# Substitutions in a minibinder against a DUF1330 protein

The target is the DUF1330 domain-containing protein from Candidatus Pelagibacter sp.

Target sequence: MTKGYMVADLHVRDKEGLEKFRKMAKPILEEYGGKALVRTPNAEAREGKKTGVVVVIEFESMDQARKCYELEAYQVAKAVRDKACDTDLFLAEGV

Starting minibinder sequence: NFKIKFIKDDDNMIILGYGNSKKVSEFRVWIFYEDKSVVIRLERIGGKLHIVLKLIDENDNVSIPFIIEVDEEDIEEGIEEAIEKAKKIIKQ

Every structure and outcome described here is a computed prediction, and none comes from an experiment.

## 1. p.Leu16Val

Leu16, on the binder's first strand, rests against target Ala73 and Val76. Shortening it to valine is predicted to be advantageous. Val16 meets target Glu72 and Ala73, and its compact, strand-favoring shape probably fits better against this helix. The mutant becomes the parent sequence, on which further substitutions are made and judged.

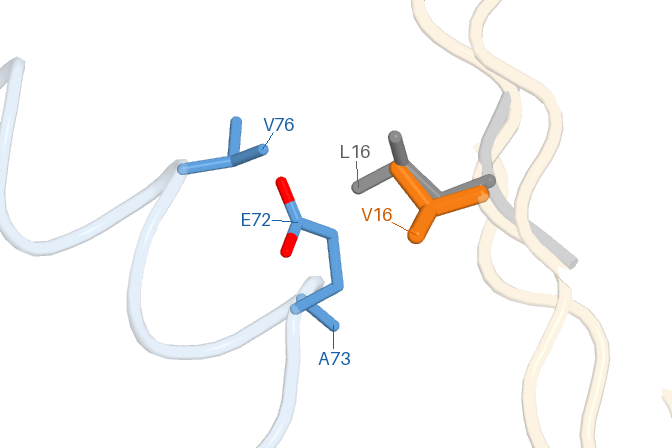
Binder p.Leu16Val, with the old side chain gray, the new one orange, and target Glu72, Ala73 and Val76 blue. Here and below, any dashes link polar atoms that lie close in one sampled model; a bond that most other predictions lack is treated as absent in the text.

## 2. p.Val16Lys

Lysine replaces the valine lying against target Glu72 and Ala73. This is expected to reduce affinity sharply, and no reliable complex emerges. Despite the nearby glutamate, the site probably cannot accommodate a long, charged side chain.

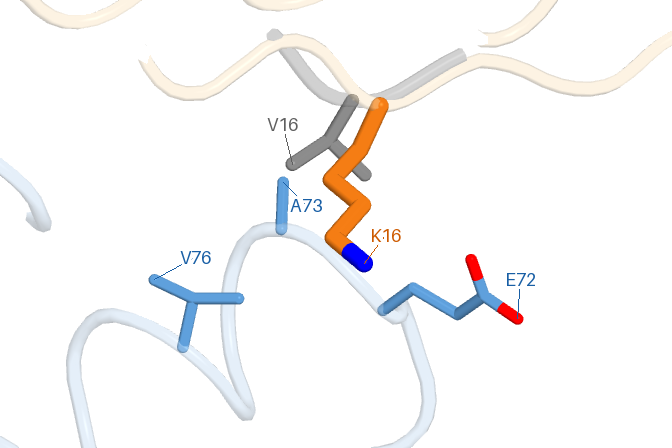
Binder p.Val16Lys beside target Glu72, Ala73 and Val76.

## 3. p.Trp30Met + p.Ile56Ser

Binder Trp30, on strand 2, touches target Ile28, Glu31, Tyr32 and Ala73, while Ile56 on strand 4 covers target Pro27. The pair of substitutions is predicted to be severely damaging. The binder has no dependable placement, plausibly because both changes remove hydrophobic surface, though their effects cannot be separated.

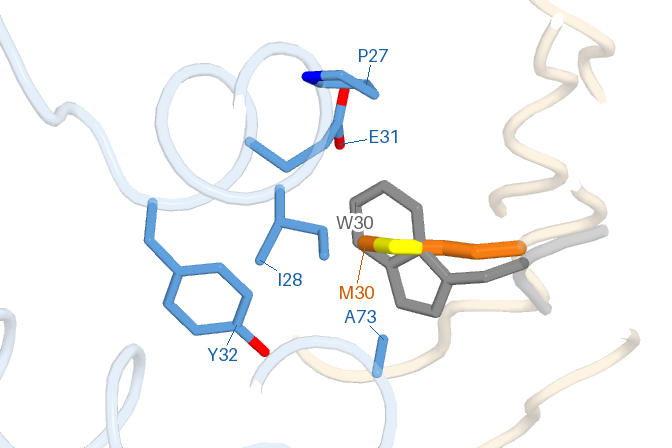
Binder p.Trp30Met with target Pro27, Ile28, Glu31, Tyr32 and Ala73.

## 4. p.Val16Phe + p.Asp35Trp

Binder Val16 contacts target Glu72 and Ala73, and the binder's loop residue Asp35 forms a salt bridge with target Lys23. Aromatics at both sites are predicted to diminish binding greatly. The docking becomes uncertain, which could reflect crowding, the missing charge pair, or both.

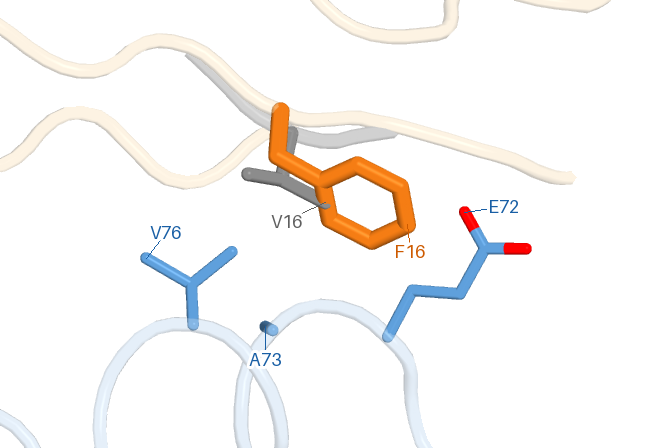
Binder p.Val16Phe near target Glu72, Ala73 and Val76.

## 5. p.Ser37Leu

On binder strand 3, Ser37 only grazes target Lys23 and Pro27. Leucine here is expected to reduce affinity substantially. No convincing bound arrangement remains, suggesting that the gap above the serine is too narrow for a larger side chain.

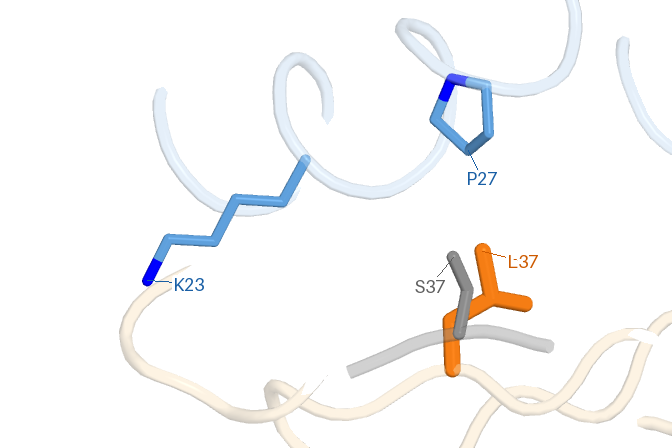
Binder p.Ser37Leu facing target Lys23 and Pro27.

## 6. p.Arg28Ala + p.Trp30Arg

Binder Arg28 pairs with the charge of target Glu31, and its strand neighbor Trp30 contacts target Ile28, Glu31, Tyr32 and Ala73. This mutant is predicted to be highly damaging. Its binding mode is unresolved, perhaps because it both removes a salt bridge and puts a charge against a largely nonpolar patch.

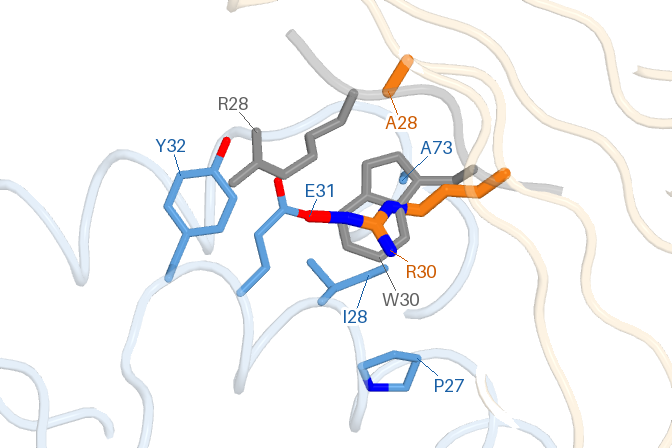
Binder p.Arg28Ala + p.Trp30Arg with target Ile28, Glu31, Tyr32 and Ala73.

## 7. p.Phe32Ile

Phe32, further along binder strand 2, sits on target Met24 and Ile28. Isoleucine is predicted to diminish binding markedly, leaving no trustworthy model of the complex. Hydrophobicity alone seems insufficient, and the ring's reach or flat face probably matters.

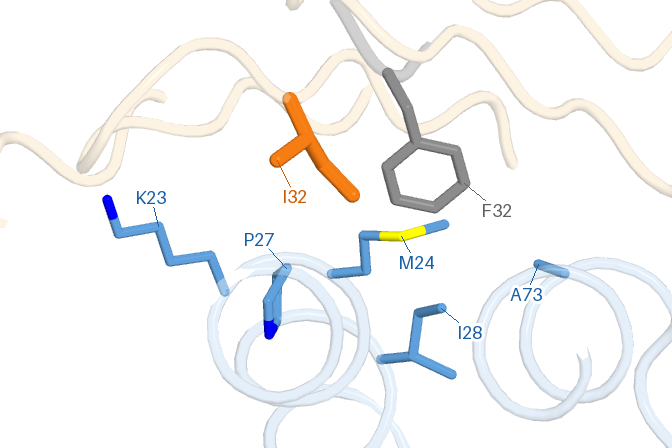
Binder p.Phe32Ile near target Met24, Pro27 and Ile28.

## 8. p.Val24Ser + p.Trp30Leu

Binder Val24 lies in a loop without lasting target contact, whereas Trp30 spans target Ile28, Glu31, Tyr32 and Ala73. Together, the substitutions are expected to reduce affinity steeply. The binder cannot be placed reliably. Losing the ring is a plausible cause, but this mutant does not isolate it.

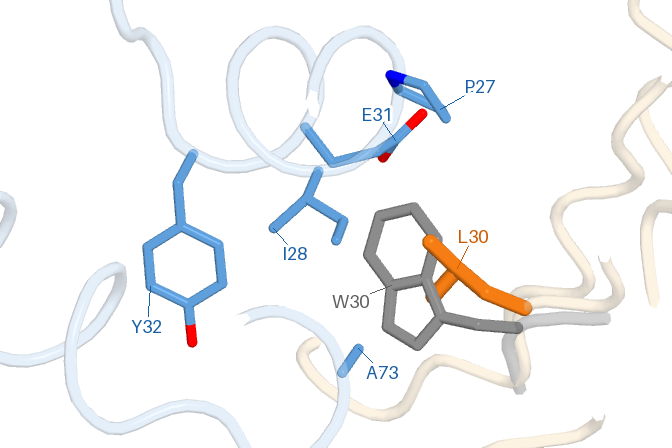
Binder p.Trp30Leu among target Pro27, Ile28, Glu31, Tyr32 and Ala73.

## 9. p.Trp30Leu

Now only the tryptophan touching target Ile28, Glu31, Tyr32 and Ala73 changes. The substitution is predicted to be damaging, though less so than the preceding pair. Leu30 reaches just target Pro27 and Ile28, and binder Arg41 loses its salt bridge to target Glu31. Leucine likely underfills the site. The comparison implies a further cost from p.Val24Ser, which the contacts do not explain.

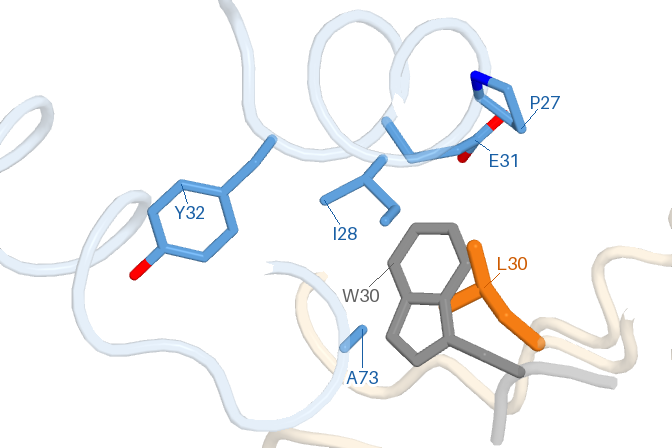
Binder p.Trp30Leu opposite target Pro27, Ile28, Glu31, Tyr32 and Ala73.

## 10. p.Phe32His + p.Arg41Glu

Binder Phe32 covers target Met24 and Ile28, and Arg41 on strand 3 forms an ion pair with target Glu31. Changing both is predicted to diminish binding drastically. No well-defined complex results. A polar ring on a hydrophobic patch and repulsion between glutamates could each contribute.

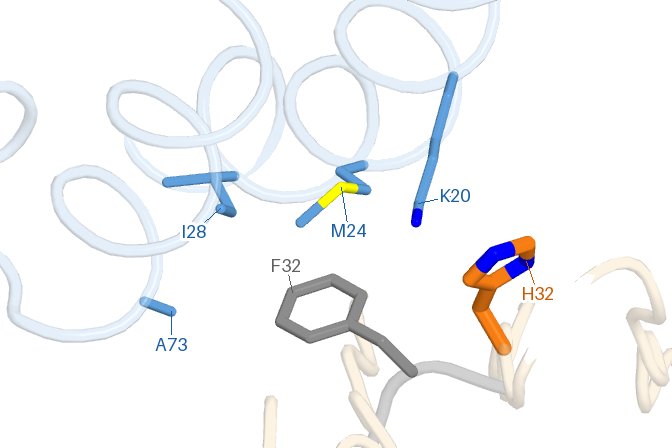
Binder p.Phe32His with target Lys20, Met24, Ile28 and Ala73.

## 11. p.Glu58Asn

Glu58, in a binder loop, hydrogen-bonds through its backbone to target Lys23. Asparagine is predicted to be tolerated, with no clear change. The bond persists, presumably because it does not need the glutamate side chain. The parent sequence keeps Glu58.

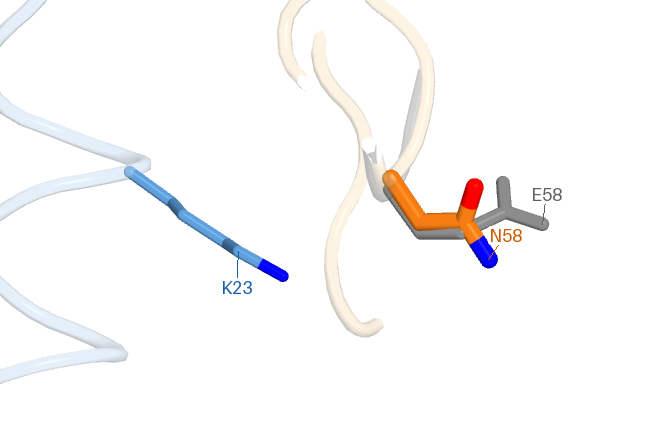
Binder p.Glu58Asn next to target Lys23.

## 12. p.Asp60Gly

On binder strand 5, Asp60 makes a salt bridge with target Arg22. Glycine is expected to reduce affinity. It holds no stable contact, and binder Val39 also loses touch with target Glu31. The lost charge pair and a more flexible strand are both likely costs.

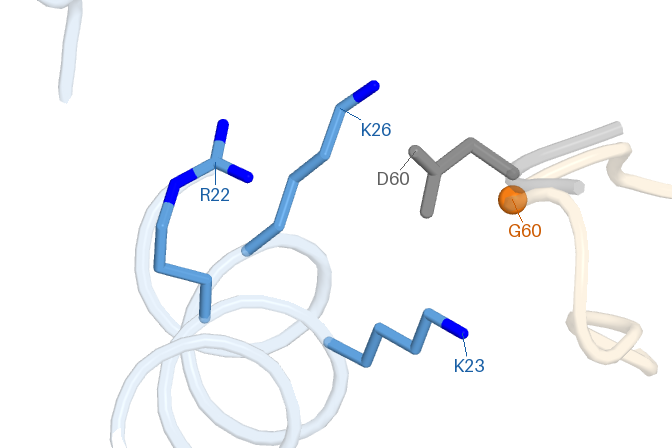
Binder p.Asp60Gly near target Arg22, Lys23 and Lys26.

## 13. p.Lys54His

Lys54, on binder strand 4, is another salt-bridge partner of target Glu31. Histidine is predicted to be damaging. His54 makes no consistent contact, and although binder Arg28 now leans on that glutamate, binder Val39 and Ile56 disengage from target Glu31 and Pro27, respectively. Histidine is probably too short and too weakly charged to replace lysine.

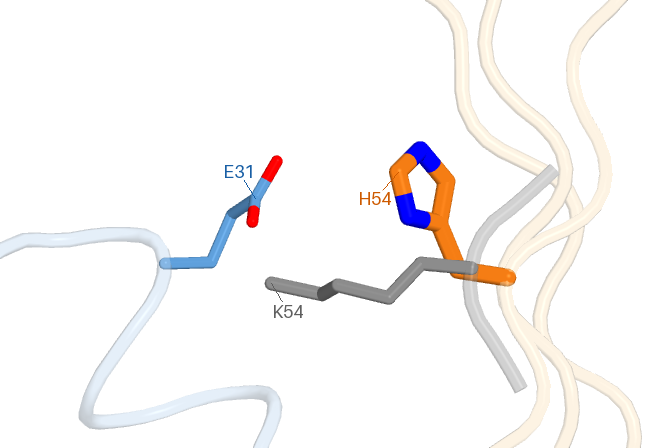
Binder p.Lys54His with target Glu31.

## 14. p.Glu58Tyr

Tyrosine replaces the glutamate whose backbone bonds to target Lys23. The change is predicted to diminish binding. Tyr58 lies against that lysine and hydrogen-bonds to target Glu19, and binder Asp60 gains a salt bridge to target Lys26. However, binder Val39, Arg41 and Lys54 all lose their contacts with target Glu31, suggesting that accommodating the ring shifts the sheet away from more valuable interactions.

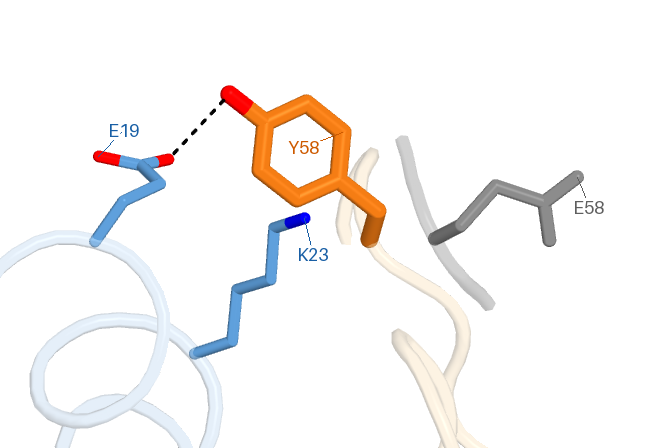
Binder p.Glu58Tyr beside target Glu19 and Lys23.

## 15. p.Glu58Ser

The same glutamate, with its backbone bond to target Lys23, now becomes serine. Affinity is expected to stay about the same. The bond survives, and binder Asp60 gains a salt bridge to that lysine without evident benefit. A small polar residue seems sufficient here, and the parent sequence is unchanged.

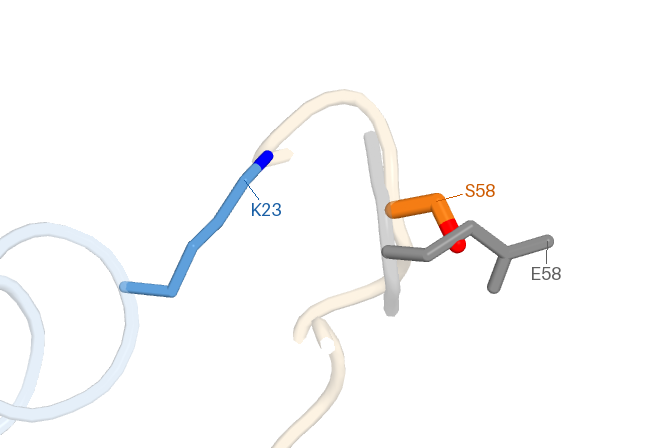
Binder p.Glu58Ser alongside target Lys23.

## 16. p.Ile7Arg + p.Trp30Phe

The binder's loop residue Ile7 merely brushes target Glu72, while Trp30 contacts target Ile28, Glu31, Tyr32 and Ala73. This mutant is predicted to boost binding and becomes the parent sequence. Phe30 retains all those partners except Tyr32, binder Arg28 settles against target Glu31, and Arg7 has no persistent contact. A smaller aromatic may fit more neatly, though a contribution from the arginine cannot be excluded.

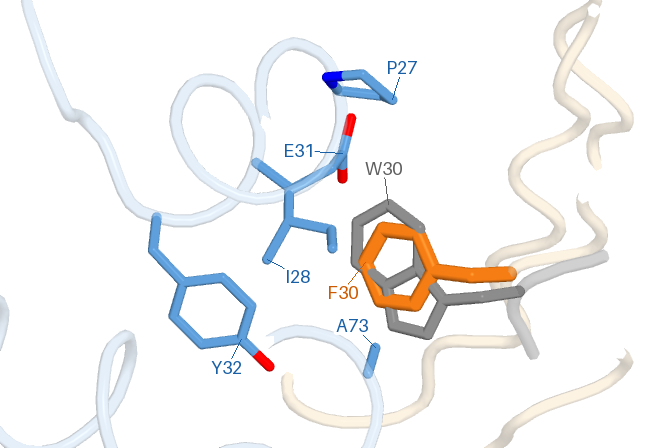
Binder p.Trp30Phe with target Pro27, Ile28, Glu31, Tyr32 and Ala73.

## 17. p.Tyr18Glu + p.Glu43Lys

Tyr18 on binder strand 1 touches target Leu71, and Glu43 on strand 3 has no regular target partner. The combination is expected to enhance affinity, and both substitutions join the parent sequence. Glu18 contacts target Leu71 and Glu72 and hydrogen-bonds to the backbone of target Glu72 and Ala73. Binder Arg28 also reaches target Tyr32.

The new carboxylate probably caps the start of the target helix, where backbone amides need acceptors. Binder Lys43 makes no sustained contact, but its share of the gain is untested.

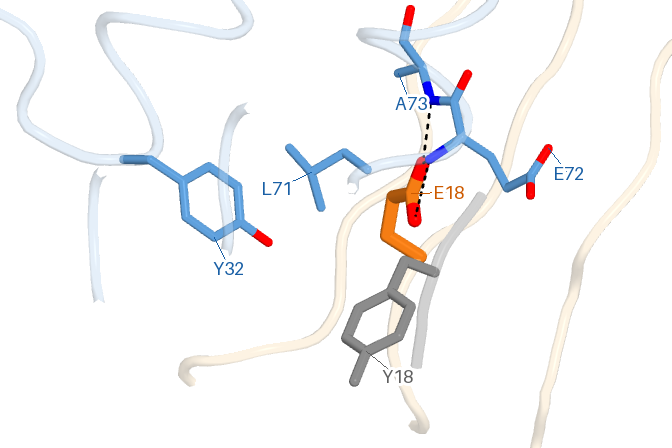
Binder p.Tyr18Glu near target Tyr32, Leu71, Glu72 and Ala73.

## 18. p.Glu18Ile + p.Glu58Gln

Binder Glu18 touches target Leu71 and bonds to the backbone of target Glu72 and Ala73, while binder Glu58 bonds to target Lys23. Replacing both is predicted to be damaging. Gln58 keeps its backbone bond, but Ile18 retains only the leucine contact. Binder Arg28 and Ile56 also part from target Tyr32 and Pro27, respectively. Loss of the helix cap is the likelier cause, although it is not isolated.

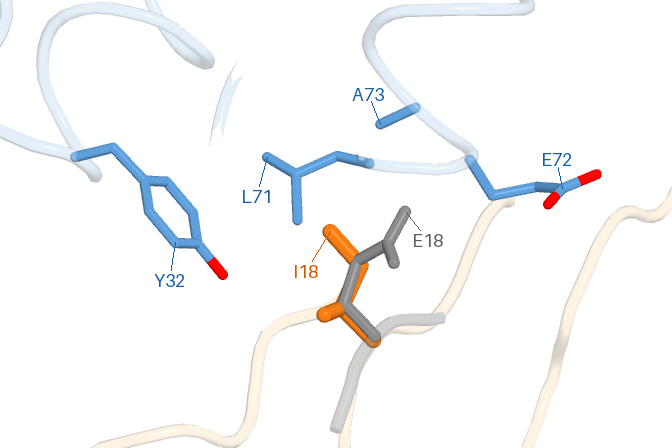
Binder p.Glu18Ile facing target Tyr32, Leu71, Glu72 and Ala73.

## 19. p.Ile14Gln

Ile14, on binder strand 1, lies against target Val76. Glutamine is predicted to diminish binding. It only skims target Met24 and Val76, and binder Glu18 loses its packing with target Glu72 and its bond to target Ala73. New contacts from binder Val16 to target Val76 and from binder Glu26 to target Lys67 apparently do not compensate. The site seems to prefer a nonpolar side chain.

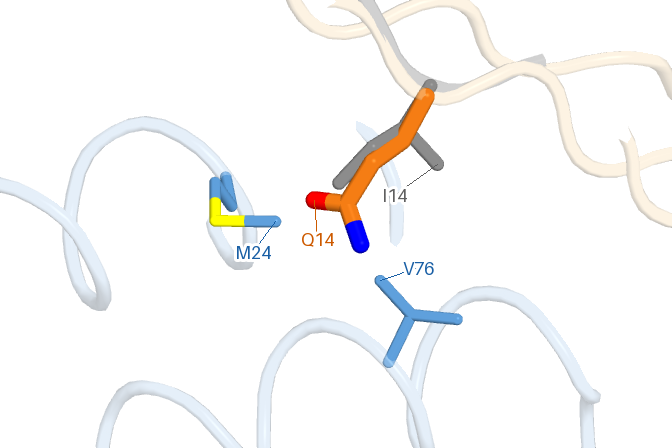
Binder p.Ile14Gln with target Met24 and Val76.

## What the predictions favor

The best design is mutant 17, carrying p.Ile7Arg + p.Leu16Val + p.Tyr18Glu + p.Trp30Phe + p.Glu43Lys. Its interface is modelled with confidence, and it is predicted to bind far better than the starting design.

Final sequence: NFKIKFRKDDDNMIIVGEGNSKKVSEFRVFIFYEDKSVVIRLKRIGGKLHIVLKLIDENDNVSIPFIIEVDEEDIEEGIEEAIEKAKKIIKQ

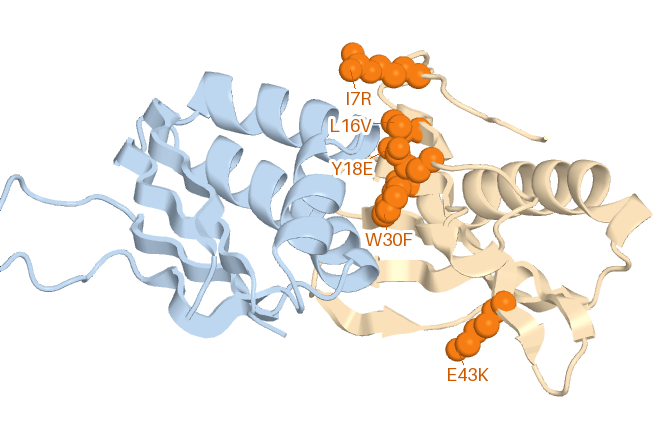
The final complex, with the target pale blue, the binder pale orange, and side chains that differ from the start as orange spheres.

The predictions favor a sheet that lays a closely fitted hydrophobic center across the target's helices. Phenylalanines at binder positions 30 and 32 cover target Met24, Ile28 and Ala73, flanked by binder Ile14 on target Val76 and binder Ile56 on target Pro27. Compact residues suit binder positions 16 (valine) and 37 (serine).

Around that center, binder Arg28, Arg41 and Lys54 supply positive charge to target Glu31, while binder Asp35 and Asp60 pair with target Lys23 and Arg22. A hydrogen-bond acceptor at binder position 18 appears to suit the backbone of target Glu72 and Ala73. Binder position 58 works through its backbone and accepts small polar residues.

On the binder, the predictions argue against long or bulky side chains at 16 and 37, non-aromatic replacements at 30 and 32, a polar residue at 14, tyrosine at 58, and loss of the charge pairs with target Glu31 and Arg22.